# Fitting a minibinder to gamma-glutamylcyclotransferase

The site on this bacterial gamma-glutamylcyclotransferase poses a problem of mixed chemistry. Tryptophans and leucines lie among charged side chains and glycine-containing loops, and a binder has to cover the greasy parts without stranding polar groups away from water. Every structure and outcome here comes from computer prediction, and no binding has been measured.

The target sequence: MPVYAAYGSNMDPKQMAQRAPHSPMRGTGWLQGWRLTFGGEDVGWEGALATIAEDPYEHVFVVLYDVPEWDEEPLDQWEGAALGLYHKVKLRVATLDGEILAWFHVLDDYEGGLPSARYLGILADAAEKAGAPDDYVTDLRTRPCTSLGG

The starting binder, 92 residues long: QINFKEIPDMIEFPENENSLKHLIEVQDLLIKIKTATDEDVEEMRKEVRELLREMRKDGQKVDDTIEDKVKGFTLEELKKLLKILFGMFIAR

The predicted pose of the binder on its target:
Amino acid sequence: MPVYAAYGSNMDPKQMAQRAPHSPMRGTGWLQGWRLTFGGEDVGWEGALATIAEDPYEHVFVVLYDVPEWDEEPLDQWEGAALGLYHKVKLRVATLDGEILAWFHVLDDYEGGLPSARYLGILADAAEKAGAPDDYVTDLRTRPCTSLGG
Amino acid sequence: QINFKEIPDMIEFPENENSLKHLIEVQDLLIKIKTATDEDVEEMRKEVRELLREMRKDGQKVDDTIEDKVKGFTLEELKKLLKILFGMFIAR
């Protein structure tokens, strides 16, 4: 079963169940040597979109889902596949039971930029619901942002 | 002059199983409008109005007046509307 790693709004299990109803949560983990950052400001209506970039001193909290073939295409479409926003990479996630190979959506044209405050709130709420550490959630809520959605 | 900050109040978030279909349609129109010229504006207006009608037919709550406002939109205003719709779908 391919394993999907969510670092964005799909960390929220209720949202993931709506988007990919046959894709149960497997657990949580950490992507070591990468950072959660933002890009794609041109296509977001409120600001930059979440992505990941390599950074040897950082890590990303992820929620892991077992995603069958028939849920993968809808997930890609929810992430803007028709616009070519994200590509997929496979990376190793550290879990309590060892490393697991998972696929991630990563922005094709990373250019930096700031997310909206509303979008950061959505990300932080999703991380909190998924059980991310309090300091990780607080970091998300306090990141630089554009004022109130725009 | 259209106040785009009011658009989210005129369109309530989609609440039905057709949301993915409409998200795909919004994305397709965003691709098409990237290469549109002023000669294409009336066709783009018609396509966006049809999207809004299909959303309403499928149970989305779409304020009646926005279709009328779209009749006068420039290409840039159409792009702004499509980006707002995209963001509203993605943020759900």

Each variant is built on the best design so far, called the baseline, and compared with it. The starting binder has no dependable predicted placement on the target.

## Around the target's Trp45 and Trp78

With G87T and A91L in binder helix 5, is predicted binding stronger or weaker? Stronger, and this becomes the baseline. The binder now settles into a defined position. Its Thr87 hydrogen-bonds to the backbone of target Trp45 and rests against Glu46, while its Leu91 meets target Tyr119. Glycine and alanine offer little to grip with, so the added hydroxyl and hydrophobic bulk plausibly provide an anchor, though their effects cannot be separated.

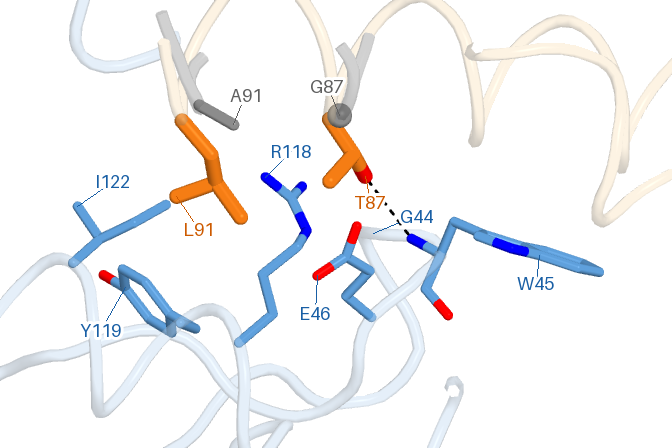
G87T and A91L near target Trp45, Glu46 and Tyr119, with old side chains gray, new ones orange and target residues blue. Dashes in these pictures mark polar contacts in a single prediction; the discussion ignores those that don't recur across predictions.

Are K5Y, E15Y and L23F likely to make the binder stickier? Yes, likely stickier, and all three are kept. Binder Lys5 only brushes target Leu148, whereas Tyr5 lies against Trp45. Binder Tyr15 keeps the glutamate's contact with target Gln18, reaches Trp78 and hydrogen-bonds to Arg19. Binder Phe23 takes over the leucine's place on Trp78.

Binder Ser19 and Phe89 also gather on that tryptophan, and binder Gln27 gains a hydrogen bond to the target's Gln77 backbone. Aromatic rings probably suit the broad faces of these tryptophans.

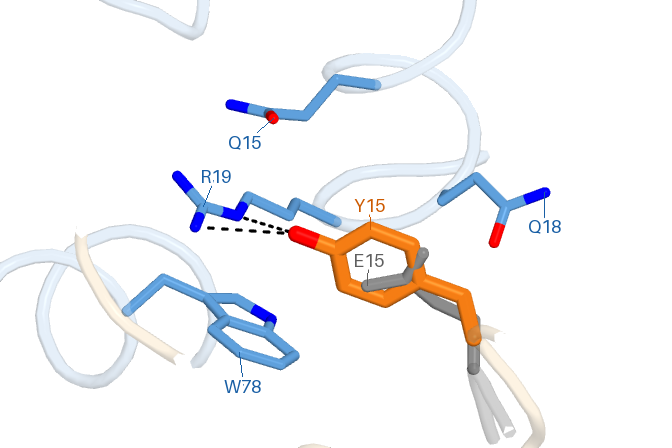
E15Y with target Gln18, Arg19 and Trp78.

## Binder helix 2 and the helices beside it

Do L20Y, F23I, L30V and L91W improve binding? No, predicted binding falls steeply, and the model can no longer place the binder reliably. In the baseline, binder Leu20 sits against target Pro74, Gln77 and Trp78, Phe23 against Trp78, Leu30 against Leu83, and Leu91 against Tyr119. Enlarging two of these side chains and shrinking the others may spoil the fit, but no single culprit can be named.

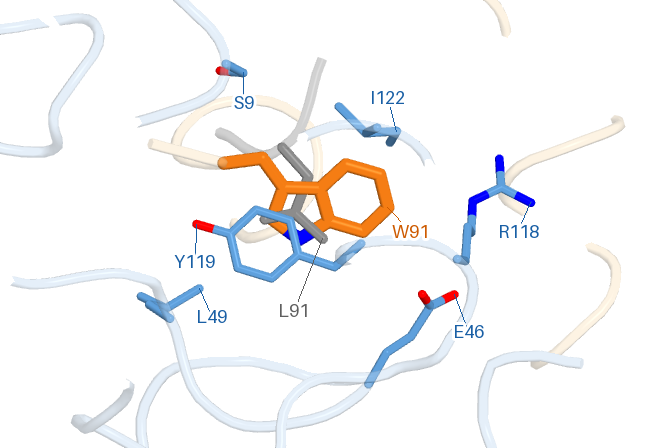
L91W among target Glu46, Leu49, Arg118, Tyr119 and Ile122.

Which word fits the Y5T, L20V, F23H and I24V variant, stronger or weaker? Weaker, by a wide predicted margin. Binder Thr5 still touches target Trp45 and Val24 still touches Gln77, but Val20 loses Pro74. Binder His23 stays on target Trp78 and adds a hydrogen bond to its backbone. Elsewhere, hydrogen bonds from binder Tyr15 to target Arg19 and from the binder's Arg92 backbone to target Gln15 disappear. Smaller or more polar side chains probably cover the site less well.

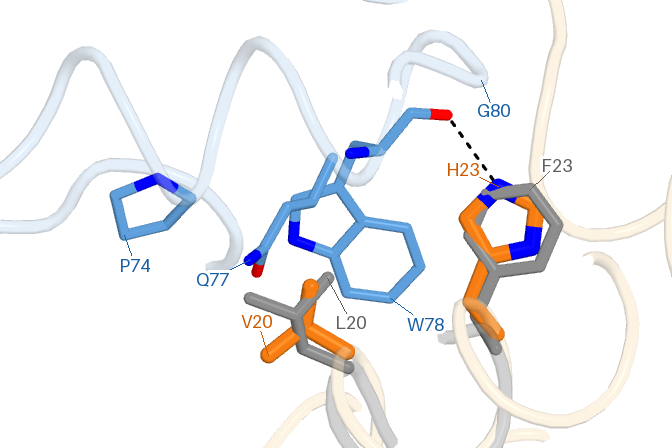
L20V and F23H beside target Pro74, Gln77 and Trp78.

Would Q27W with L91V make a stickier binder? No, it is expected to be far less sticky, with no trustworthy docked position. Binder Gln27 hydrogen-bonds to the backbone of target Gln77 and Ala82 while nestling against Gly80, Ala82 and Leu83. Tryptophan is much bulkier and cannot reproduce an amide's bonding pattern. At binder position 91, valine may be too short to replace leucine on target Tyr119.

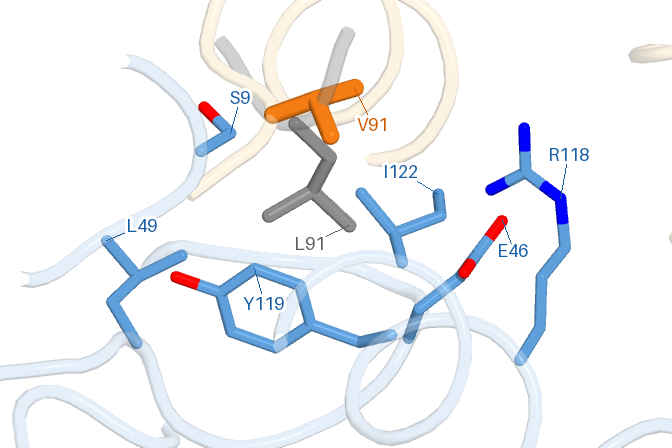
L91V near target Arg118, Tyr119 and Ile122.

Does pairing Y5I with Q27Y help the binder hold on? No, computed binding drops sharply, and the placement is again uncertain. Y5I removes the ring that lies on target Trp45, and Q27Y removes the amide that bonds to the target backbone. Both aromatic replacements for binder Gln27 thus accompany a lost placement, suggesting a tight, polar spot, although neither is tested alone.

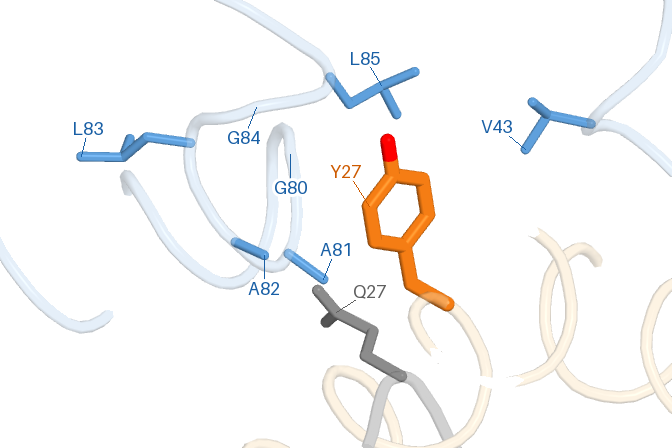
Q27Y beside target Gly80, Ala82 and Leu83.

Is binding stronger or weaker with Y5M and F23N? The prediction is weaker. Binder Met5 contacts target Leu148 instead of Trp45, and Asn23 remains on Trp78 with a smaller, polar surface. New contacts from binder Ile31 to target Ala82 and binder Phe86 to target Gly80 do not compensate. The likely cost is taking a ring away from each tryptophan.

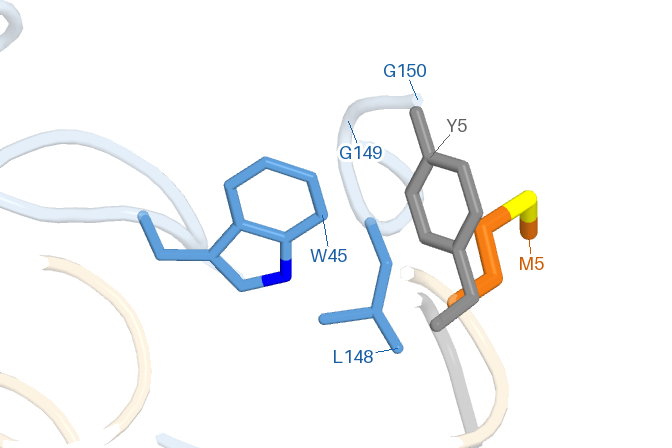
Y5M with target Trp45 and Leu148.

## Binder helices 1 and 5

Are P8Y, N16T, D58H and I90L likely to add stickiness? Yes, the model favors this variant, which becomes the baseline. Binder Pro8 has no lasting target contact, but Tyr8 lies on Trp45 and hydrogen-bonds to Glu46. Binder Leu90 retains the isoleucine's backbone hydrogen bond to target Arg19 and its contact with Leu49, and also reaches Glu79. Binder Tyr15 now leans on Arg19 too.

Binder positions 16 and 58 stay clear of the target. The extra ring is an appealing explanation, and removing proline may also steady helix 1, but the four mutations share the result.

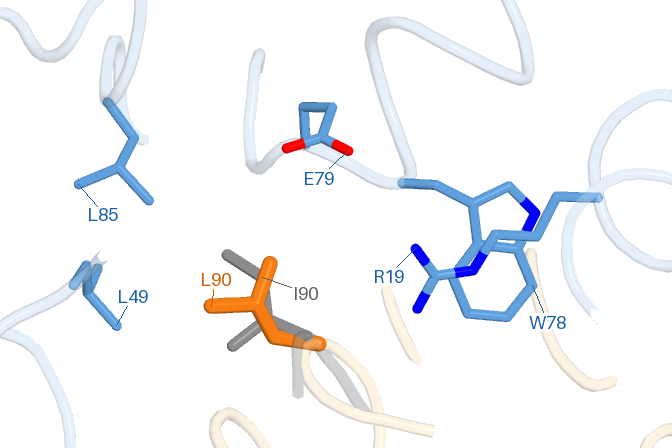
I90L among target Arg19, Leu49 and Glu79.

Do K80E and I84L make the binder bind better? Yes, predicted binding goes up, and both are carried forward. Both positions touch target Trp45 before and after, but Glu80 adds a hydrogen bond, presumably accepting it from the indole NH, which a lysine side chain cannot do.

Binder Phe86 gains contact with target Glu46, Thr87 bonds to the Glu46 backbone, and Tyr15 bonds to the Gln18 backbone. In exchange, binder Tyr8 loses its bond to Glu46 and Tyr15 lets go of Arg19. The binder seems to reseat itself favorably.

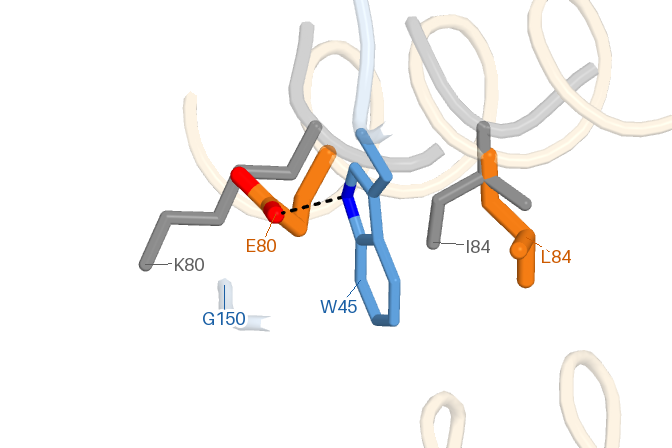
K80E and I84L next to target Trp45.

For Y8W, Q27W and L91E, should we expect stronger or weaker binding? Much weaker, with no reliable modelled position. In this baseline, binder Tyr8 contacts target Trp45, Arg118 and Leu148, and Leu91 contacts Arg118, Tyr119 and Ile122. Glu91 could in principle pair with the arginine, but it brings a charge to otherwise greasy neighbors. Trp8 adds bulk, and Trp27 again sacrifices the glutamine's bonds to the target backbone. Any of these could contribute.

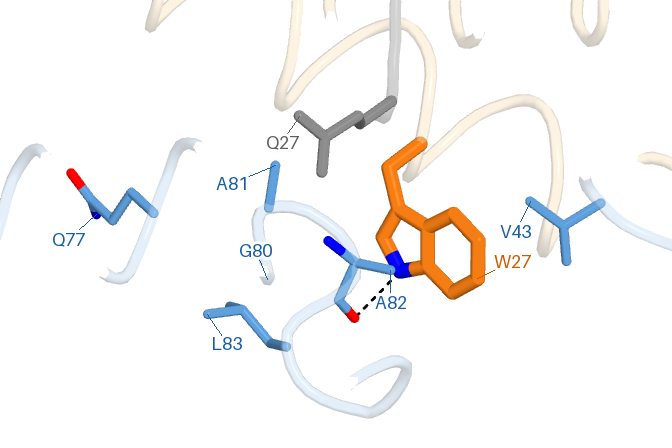
Q27W beside target Gln77, Gly80, Ala82 and Leu83.

Is a binder carrying Y5S, L20E, E80I and R92Q likely to be stickier? No, likely far less sticky. Binder Ser5 merely grazes target Trp45, where tyrosine contacts both it and Gly149. Binder Glu20 loses target Gln77 and puts a charge beside Pro74 and Trp78, while Ile80 touches Trp45 without a hydrogen bond. Binder Phe86 loses target Glu46, and Thr87 loses its bonds to that residue.

R92Q does remove a positive charge from near target Arg118, and binder Tyr8 and Lys83 gain hydrogen bonds to target Glu46 and Asp42, respectively. These gains apparently cannot offset the losses.

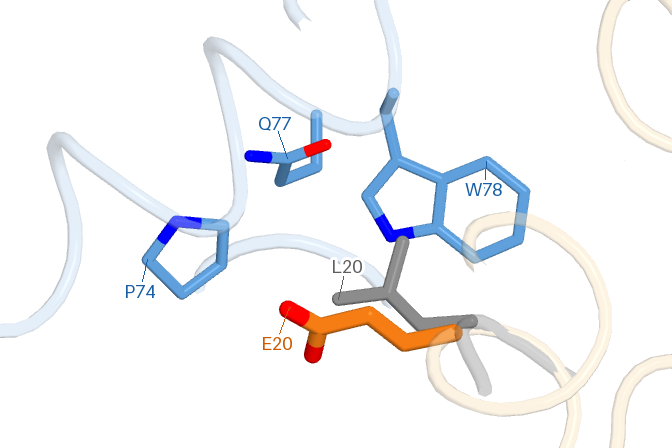
L20E with target Pro74, Gln77 and Trp78.

## Along the binder's helices and loops

Do I24V and I31A in helix 2 improve binding? Yes, the computed binding improves, making this the baseline. Binder Val24 touches target Gln77 just as isoleucine does, and Ala31 largely gives up the contact with target Leu83. The contacts do not explain the gain. It does show that I24V, present in an earlier losing variant, can be tolerated.

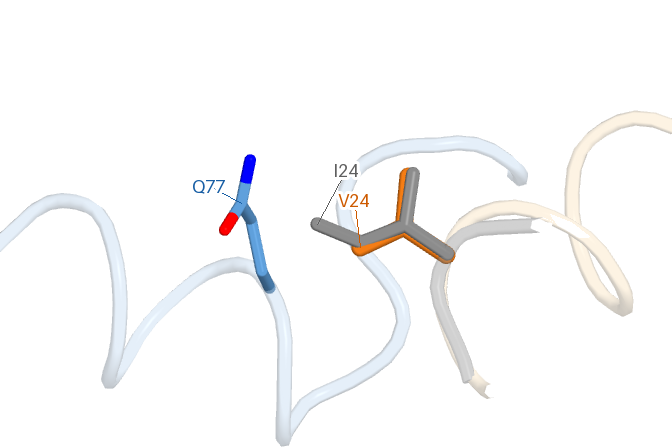
I24V next to target Gln77.

Stronger or weaker: how does the F4L, Y5W, E80L and L90A variant bind? Far weaker, according to the prediction. Binder Leu4 still touches target Trp45, and Trp5 adds Leu148 to the tyrosine's contacts with Trp45 and Gly149. However, binder Leu80 loses Trp45 altogether, and Ala90 keeps its backbone bond to target Arg19 but loses Glu46.

Binder Tyr8 also leaves target Arg118 and Leu148, and Phe86 leaves Glu46, although Phe89 gains contacts with Arg19 and Trp78. A larger ring at position 5 seems unable to make up for a looser helix 5.

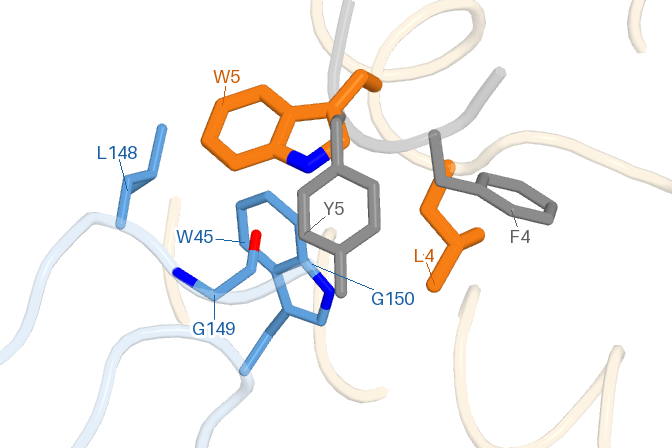
F4L and Y5W near target Trp45, Leu148 and Gly149.

Would L20P, F23M, F89L and R92L make the binder stickier? No, it is predicted to be much less sticky. Binder Pro20 keeps target Trp78 but loses Pro74 and Gln77, and proline may distort helix 2. Binder Met23 meets Trp78 without a ring, and position 89 remains marginal.

Binder Leu92 gains backbone hydrogen bonds to target Gln15 and Arg19, and Tyr5 and Lys83 also form new bonds. Yet binder Tyr8 loses target Arg118, Phe86 loses Glu46, and Thr87 loses its bond to the Glu46 backbone. Extra hydrogen bonds evidently do not guarantee a better predicted fit.

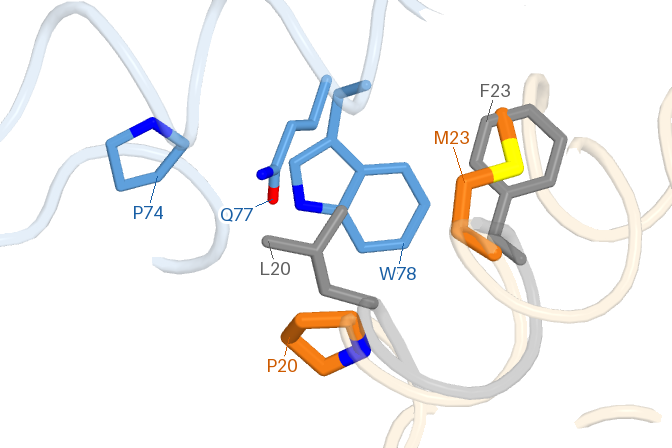
L20P and F23M beside target Pro74, Gln77 and Trp78.

Do the loop mutations Q1S, I2V, F13L and R92Q help? Yes, modelled binding goes up, and all four are kept. Binder positions 1, 2 and 13 make no sustained target contact before or after. At binder position 92, a faint touch on target Arg19 becomes a faint touch on Trp78. Binder Lys83 gains target Val43, while Tyr8 stops packing against Arg118 and Glu80 keeps only its hydrogen bond to Trp45. Less repulsion from the target's arginines might help, but the contacts offer no clear explanation.

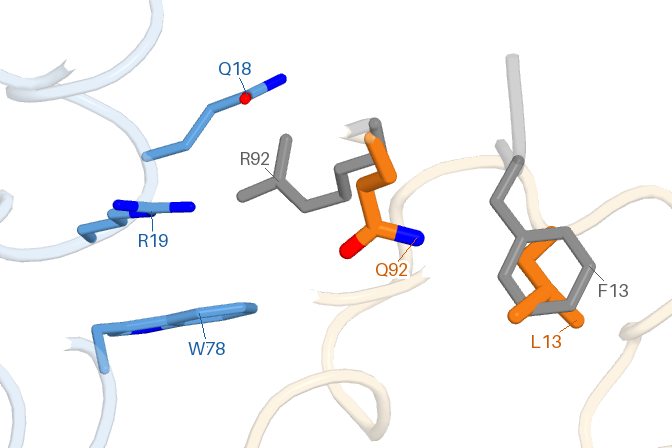
R92Q and F13L with target Gln18, Arg19 and Trp78.

## What this target wants from a binder

That last variant is the best overall, with a confidently modelled interface and far better predicted binding than the start.

Its sequence: SVNFYEIYDMIELPYTENSLKHFVEVQDLLAKIKTATDEDVEEMRKEVRELLREMRKHGQKVDDTIEDKVKGFTLEELKELLKLLFTMFLLQ

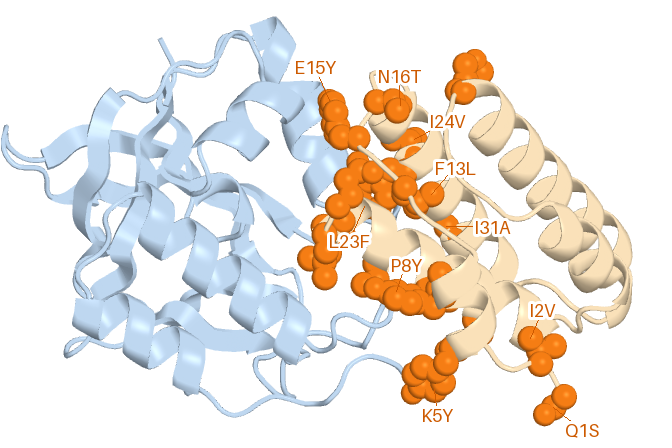
The final complex, with the target pale blue, the binder pale orange and side chains that differ from the start as orange spheres.

The predictions favor covering both target tryptophans with rings and leucines. Binder Phe4, Tyr5, Tyr8 and Leu84 surround Trp45, while Tyr15, Leu20 and Phe23 cover Trp78. Leucine also suits binder position 91, against target Arg118, Tyr119 and Ile122, and position 30, against Leu83. Binder Phe86 and Leu90 pack beside target Glu46.

They also favor precisely placed polar groups: binder Gln27 for the backbone of target Gln77 and Ala82, Thr87 for the Trp45–Glu46 loop, and Glu80 for Trp45 itself. Binder positions 24 and 31 tolerate smaller side chains.

Because the mutations come in groups, the warnings are inferences. The predictions argue against aromatic bulk at binder position 27, greasy replacements for Glu80, giving up Tyr5 or Phe23, and changing the size or charge of Leu20 or Leu91.